# Varying a nanobody against a type III secretion co-chaperone

The target is an EscE/YscE/SsaE family type III secretion system needle protein co-chaperone.

Target sequence: MTTNEHQRVMDELQALIDDTQQTLRRFETNGMDEQMPVDYEKLLDILDGAIKQQREHTQGMLSR

Starting nanobody, numbered sequentially along the chain: QGQLVESGGGLVQPGGSLRLSCADAGSTFSFYDLGWYRQAPGKERELVARISTRGRTNYADFVKGRFTISRDNAKSTLYLQMNSLKPEDTAMYYCAKSVISGEAEARRIWGQGTRVTVSA

Here is the predicted structure of the unmutated complex.
């Protein structure tokens, strides 16, 4: 994977992270974290997975 | 954005079939719930079908078994197989992705649409 391809993936992951964080804040503001706990946990899982992939791509870029 | 591109629309006779595709050029496709929506001239956009990250599907009542939504994460592509098409299915068809499909419509990332015309 080229540096340009790594950077595009990093940007896409950041957009997903930002969108997920915004959705999490709306859930917490509206009490949906308590009313819809399964969906709230799904959002947390998405955030964790996206951050982990972003870290893995950063490490891949640095190892090259 | 410009990450989602629909294709496969066209002109078809009643009773015909079309297969719509929605390609995501990005690398985060598997994180999203996906859906197909349609909008006829002068009407509001309405859900046609959605599919979760785990493959669970939901269909609007008007579909009545005629359409099948599917996703291929390896190809980053969403599909809608449309059979037994009727003139009332004439609309612009949009794909959308979101982290939670049953939540706010404003949070969805939309494609530009593909036109389906079912001509009597």
């Amino acid at each position: 994977m080229t540096t340009n391809e790594h950077q595009r993936v990093m940007d896409e992951l950041q957009a997903l992270i930002d969108d997920t964080q915004q959705t999490l804040r709306r859930f917490e503001t509206n009490g949906m974290d308590e009313q819809m706990p399964v969906d709230y946990e799904k959002l947390l899982d998405i955030l964790d997975g996206a951050i982990k992939q972003q870290r893995e791509h950063t490490q891949g870029m640095l190892s090259r | 954005q410009g990450q989602l591109v629909e294709s496969g629309g066209g002109l078809v006779q009643p009773g015909g079939s079309l297969r719509l595709s929605c390609a995501d050029a990005g690398s985060t496709f598997s994180f999203y719930d996906l859906g197909w929506y349609r909008q006829a001239p002068g009407k509001e956009r309405e859900l046609v079908a959605r599919i979760s990250t785990r493959g669970r599907t939901n269909y609007a009542d008007f579909v009545k078994g005629r359409f099948t939504i599917s996703r291929d994460n390896a190809k980053s592509t969403l599909y809608l197989q449309m059979n037994s098409l009727k003139p009332e299915d004439t609309a612009m068809y949009y794909c959308a992705k979101s982290v939670i499909s049953g939540e706010a419509e404003a949070r969805r990332i939309w494609g530009q649409g593909t036109r389906v015309t079912v001509s009597a």

All structures and binding effects here are computed rather than measured, and they may be mistaken.

## CDR1 and CDR3 against the target's helices

The first candidate, with histidine in place of the binder's Thr28, is predicted to underperform the starting design. Threonine, in CDR1, rests against the target's Glu12, Leu13 and Leu16. The histidine variant cannot be placed reliably, so crowding by the larger ring is only a possible explanation. The starting design remains the running best.

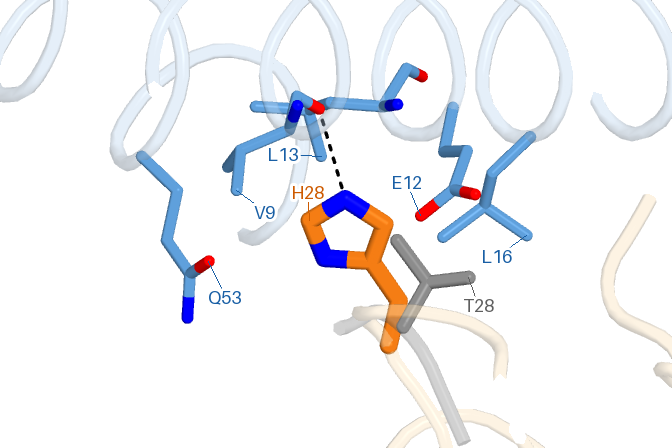
Histidine (orange) in place of Thr28 (gray), with target residues including Glu12, Leu13 and Leu16 in blue. In every panel, a dashed line is a polar contact in that particular model; only those that persist from model to model count as bonds in the text.

Carrying arginine in place of Ile100, in CDR3, the nanobody is probably a weaker binder than the running best. Isoleucine touches the target's Asp39 and Leu43. Arginine could in principle pair with the aspartate, but no dependable structure emerges to support that idea. Ile100 stays.

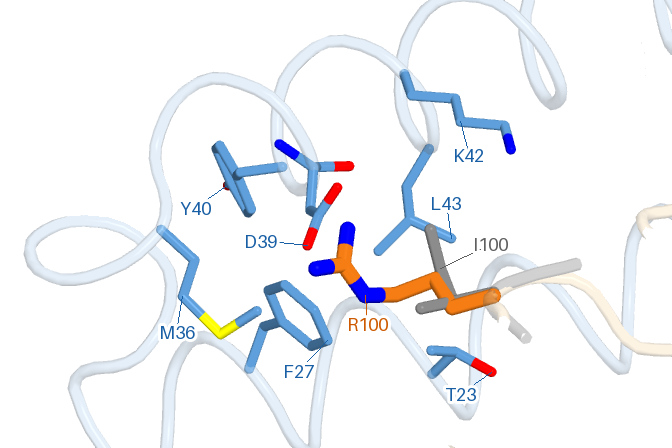
Arginine in place of Ile100, laid onto the earlier design's pose near the target's Asp39 and Leu43.

With leucine introduced in place of the binder's Val99, predicted affinity rises sharply. Valine, in CDR3, meets the target's Leu43 and Ile46. Leucine keeps both, reaches the target's Asp19 and Thr20, and adds a backbone hydrogen bond to its Lys42. The longer hydrophobic side chain seems to span the neighboring helical surfaces better in this setting. This candidate becomes the running best.

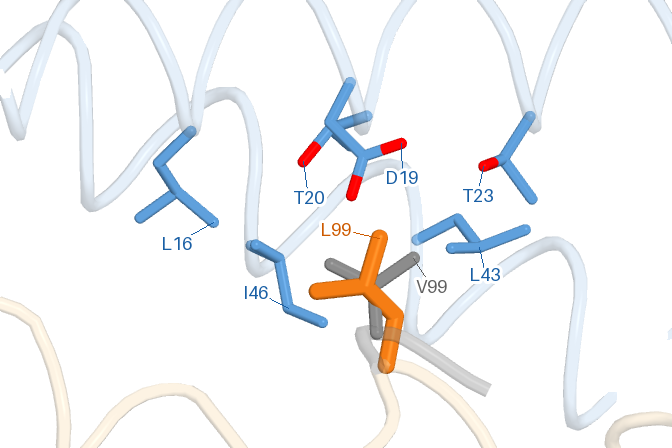
Leucine in place of Val99, among the target's Asp19, Thr20, Leu43 and Ile46.

In this model, lysine in place of Gly26, in CDR1, appears to leave the nanobody better at binding. Glycine only grazes the target's Glu12, whereas lysine lies against it. Added surface and a positive charge near an acidic residue may both help, although no salt bridge is seen. Lys26 joins Leu99 in the running best.

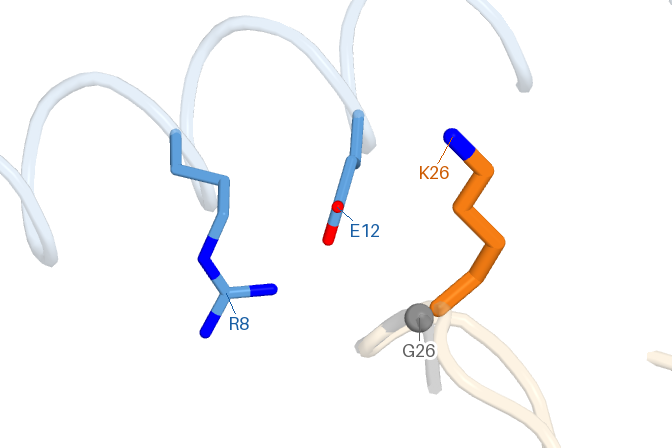
Lysine in place of Gly26, with the target's Arg8 and Glu12.

## The surface around the target's Leu16 and Gly49

The variant with serine in place of the binder's Phe31 is expected to bind less tightly than the running best. The CDR1 phenylalanine covers the target's Leu16, Ile46, Gly49, Ala50 and Gln53. Serine retains only Leu16, and the binder's Leu99 also loses touch with Ile46. Glycine and alanine leave room on a helix surface, which a broad ring plausibly fills. Phe31 stays.

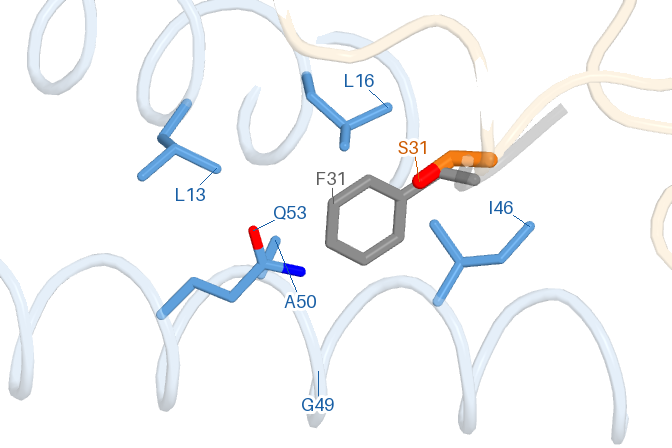
Serine in place of Phe31, facing the target's Leu16, Ile46, Gly49, Ala50 and Gln53.

Leucine in place of the same Phe31 pushes predicted binding steeply downward. This candidate has no trustworthy bound arrangement to compare with the ring's broad contact. Hydrophobicity alone seems insufficient here, but why leucine fares worse than serine is unexplained. The mutation is set aside.

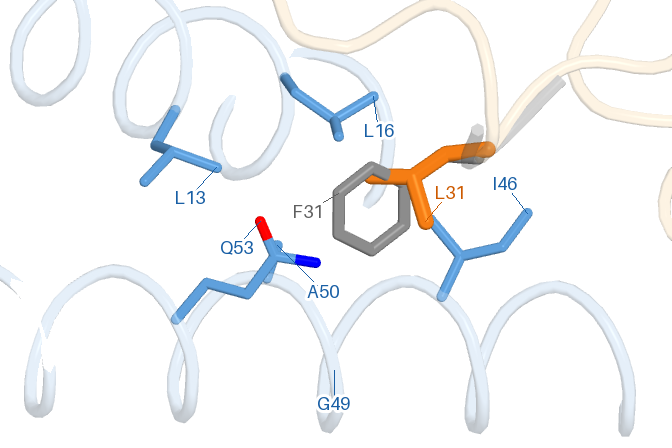
Leucine in place of Phe31, with the target's Leu16, Gly49, Ala50 and Gln53.

## Contacts from the target's Leu16 to Leu43

With valine in place of Ile100, the binder is predicted to perform like the running best. Isoleucine now touches the target's Phe27 as well as Asp39 and Leu43, and the shorter valine gives up Phe27. Meanwhile, the binder's Phe31 reaches the target's Leu13, and the binder's Gly102 forms a backbone hydrogen bond to Asp39. These changes may offset one another. Ile100 is retained.

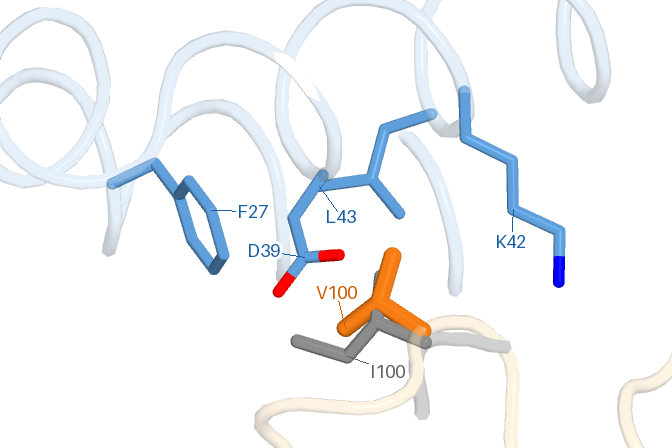
Valine in place of Ile100, beside the target's Phe27, Asp39 and Leu43.

Carrying tyrosine in place of Arg107, in CDR3, the nanobody is probably a much weaker binder than the running best. Arginine lies against the target's Arg26 despite their shared positive charge. Tyrosine removes that pairing and spreads over the target's Thr23, Arg26, Phe27 and Met32, while the loop gains hydrogen bonds to the target's Asp39 and Lys42. However, the salt bridge from the binder's Glu103 to Arg26 disappears, a loss that may outweigh the gains. Arg107 stays.

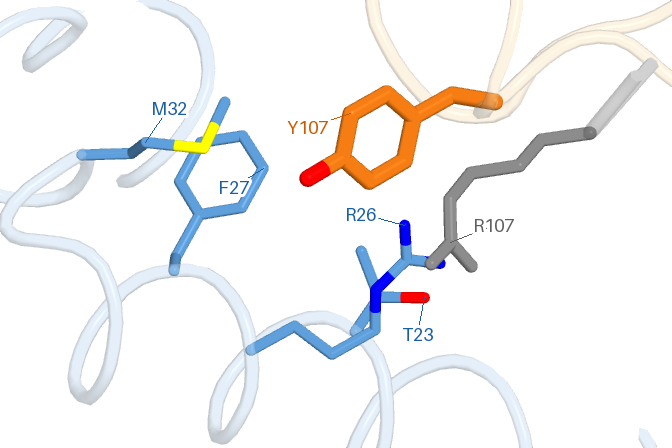
Tyrosine in place of Arg107, with the target's Thr23, Arg26, Phe27 and Met32.

With valine introduced in place of the binder's Tyr32, computed affinity falls. This CDR1 tyrosine leans on the target's Leu16, while valine, probably too short to reach, makes no lasting contact. A new backbone hydrogen bond from the binder's Gly102 to the target's Asp39 apparently fails to compensate. Tyr32 is kept.

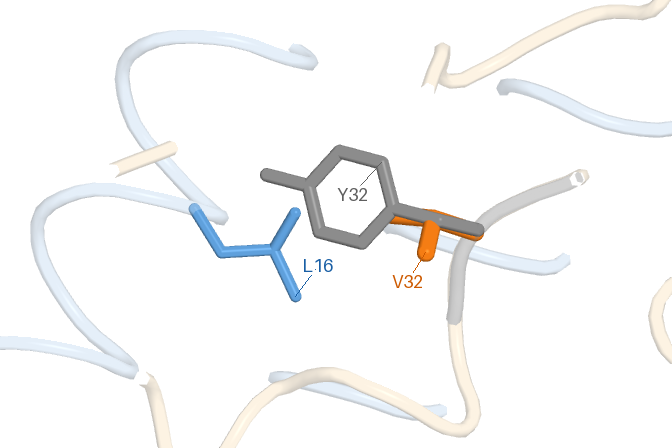
Valine in place of Tyr32, with the target's Leu16.

In this model, asparagine in place of Arg107 appears to leave the nanobody worse at binding. The small, neutral side chain removes the like charge beside the target's Arg26, but it also forms no persistent contact with the target. Arginine's packing may be worth more than the repulsion costs. The running best is unchanged.

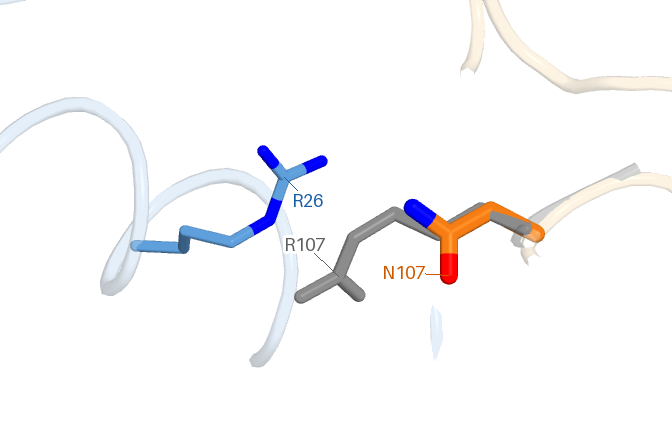
Asparagine in place of Arg107, with the target's Arg26.

## CDR3 beside the target's Arg26 and Phe27

The variant with phenylalanine in place of the binder's Ile100 is expected to bind more tightly than the running best. Like isoleucine, the ring meets the target's Phe27 and Asp39, but it exchanges contact with Leu43 for contact with Thr23. A larger, aromatic surface plausibly suits the neighborhood of Phe27. Phe100 is carried forward with Lys26 and Leu99.

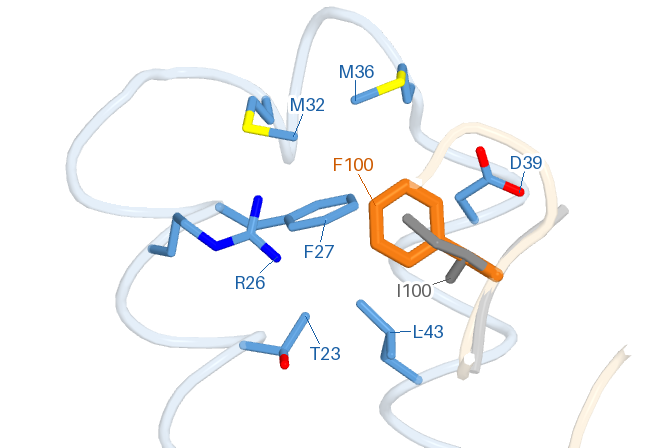
Phenylalanine in place of Ile100, among the target's Thr23, Phe27, Asp39 and Leu43.

Leucine in place of the binder's Arg107 pushes modelled binding downward. Leucine only brushes the target's Arg26, and the salt bridge from the binder's Glu103 is lost again. The binder's Phe100 gains the target's Leu43, while neighboring Leu99 loses the target's Thr20. Because asparagine also scores below arginine without breaking the bridge, that loss cannot explain every result here. Arg107 remains.

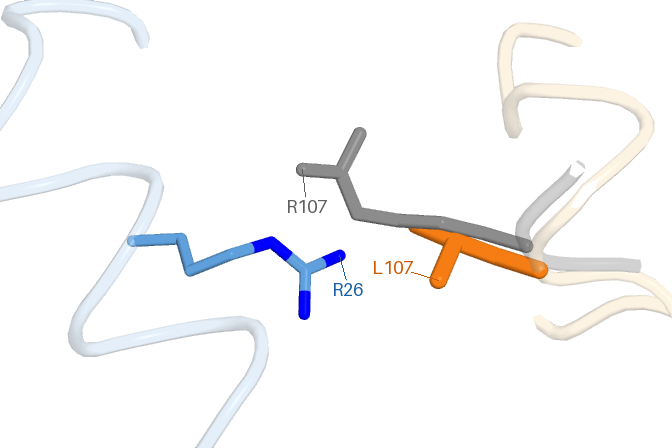
Leucine in place of Arg107, with the target's Arg26.

With glycine in place of Phe100, the binder is predicted to underperform the running best by a wide margin. The ring's contacts with the target's Thr23, Phe27 and Asp39 give way to a glancing touch on Lys42, and the binder's Leu99 loses the target's Leu43. The binder's Ser101 gains a hydrogen bond to Asp39, and its Arg107 a salt bridge to the target's Asp19. Lost packing and a more flexible loop probably outweigh both. Phe100 stays.

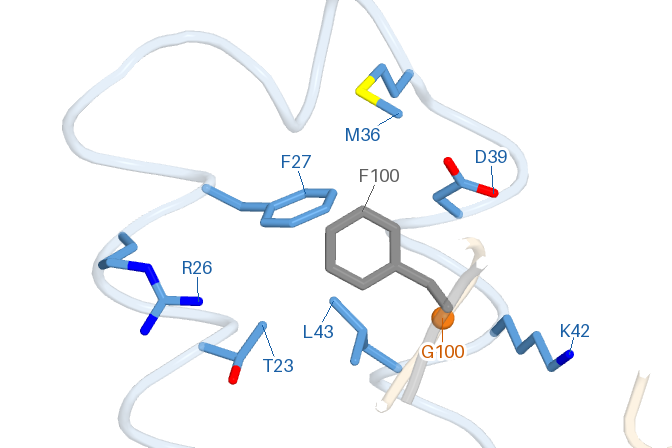
Glycine in place of Phe100, with the target's Thr23, Phe27, Asp39 and Lys42.

## The hydrophobic side chains of CDR1 and CDR3

Carrying leucine in place of Phe31, now alongside Phe100, the nanobody is probably a far weaker binder than the running best. Leucine holds the target's Leu16 but misses Ile46, Gly49, Ala50 and Gln53, supporting the inference that this patch suits a flat ring. The binder's Phe100 also trades the target's Thr23 for Met36. Phe31 is retained.

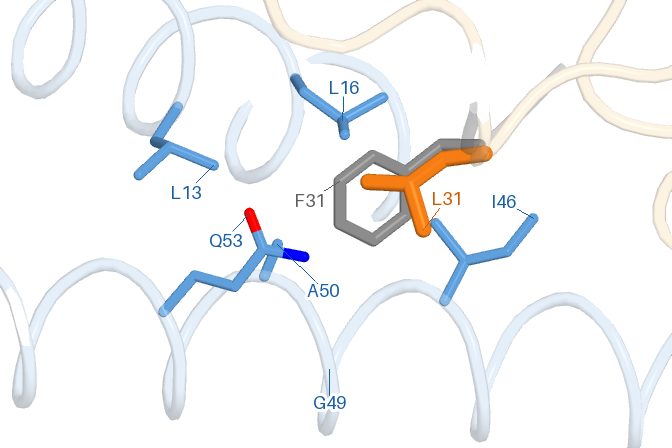
Leucine in place of Phe31, facing the target's Leu16, Ile46, Gly49, Ala50 and Gln53.

With valine reintroduced in place of the binder's Leu99, predicted affinity holds roughly steady. Valine keeps the target's Leu43 and Ile46 and touches Thr23 instead of Thr20. The binder's Phe100 shifts from the target's Thr23 to Met32, while the binder's Ser27 and Thr53 pick up the target's Val9 and Lys42, respectively. Leucine's earlier advantage thus seems to depend on its surroundings, perhaps because the loop can repack around Phe100. Leu99 stays.

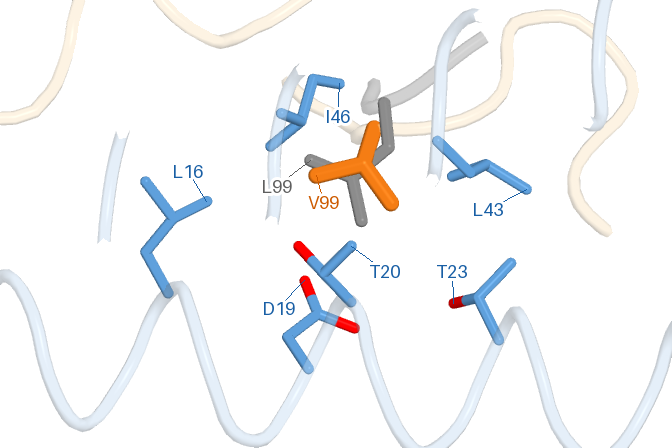
Valine in place of Leu99, among the target's Thr20, Thr23, Leu43 and Ile46.

Serine in place of the binder's Phe100 pushes computed binding downward. Serine loses the target's Thr23 but still touches Phe27 and forms a hydrogen bond to Asp39, as does the binder's Ser101. The binder's Thr53 and Leu99 also gain the target's Lys42 and Asp19, respectively. These contacts may explain why serine costs less than glycine. The running best keeps Phe100.

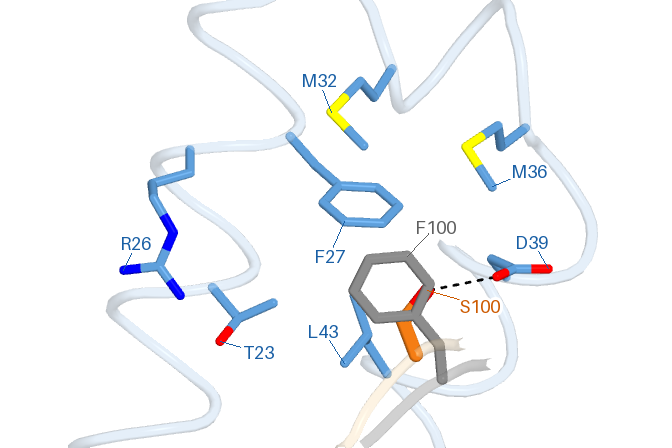
Serine in place of Phe100, with the target's Thr23, Phe27 and Asp39.

## The whole interface

The best design overall has lysine in place of Gly26, leucine in place of Val99 and phenylalanine in place of Ile100. It is predicted to bind far better than the starting design, and its interface is modelled with confidence.

Final sequence: QGQLVESGGGLVQPGGSLRLSCADAKSTFSFYDLGWYRQAPGKERELVARISTRGRTNYADFVKGRFTISRDNAKSTLYLQMNSLKPEDTAMYYCAKSLFSGEAEARRIWGQGTRVTVSA

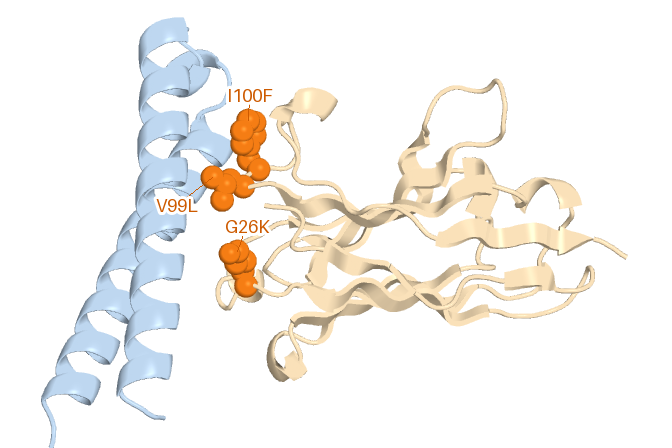
The final complex, with the target pale blue, the binder pale orange and the side chains that differ from the start as orange spheres.

The predictions favor a binder that lays hydrophobic side chains from CDR1 and CDR3 along the target's helices. In CDR1, they favor Phe31 over the target's Gly49 and Ala50, Tyr32 and a compact Thr28 against its Leu16, and Lys26 beside its Glu12. In CDR3, they favor Phe100 against the target's Phe27 and a branched aliphatic residue at position 99 against its Leu43 and Ile46. Leucine serves there in both backgrounds tested, while valine matches it only in the one with Lys26 and Phe100.

Around this packing, the binder's Ser27 forms hydrogen bonds to the target's Glu12, and the binder's Asp33 and Glu103 form salt bridges with the target's Lys42 and Arg26, although no candidate mutates these positions. The binder's Arg107 is preferred to tyrosine, asparagine and leucine despite the nearby like charge.

The predictions argue against replacing the binder's rings at positions 31, 32 and 100 with smaller side chains, and against histidine at 28 or arginine at 100. They also caution against judging a mutation by its new contacts alone, since those can come at the expense of existing packing or a salt bridge.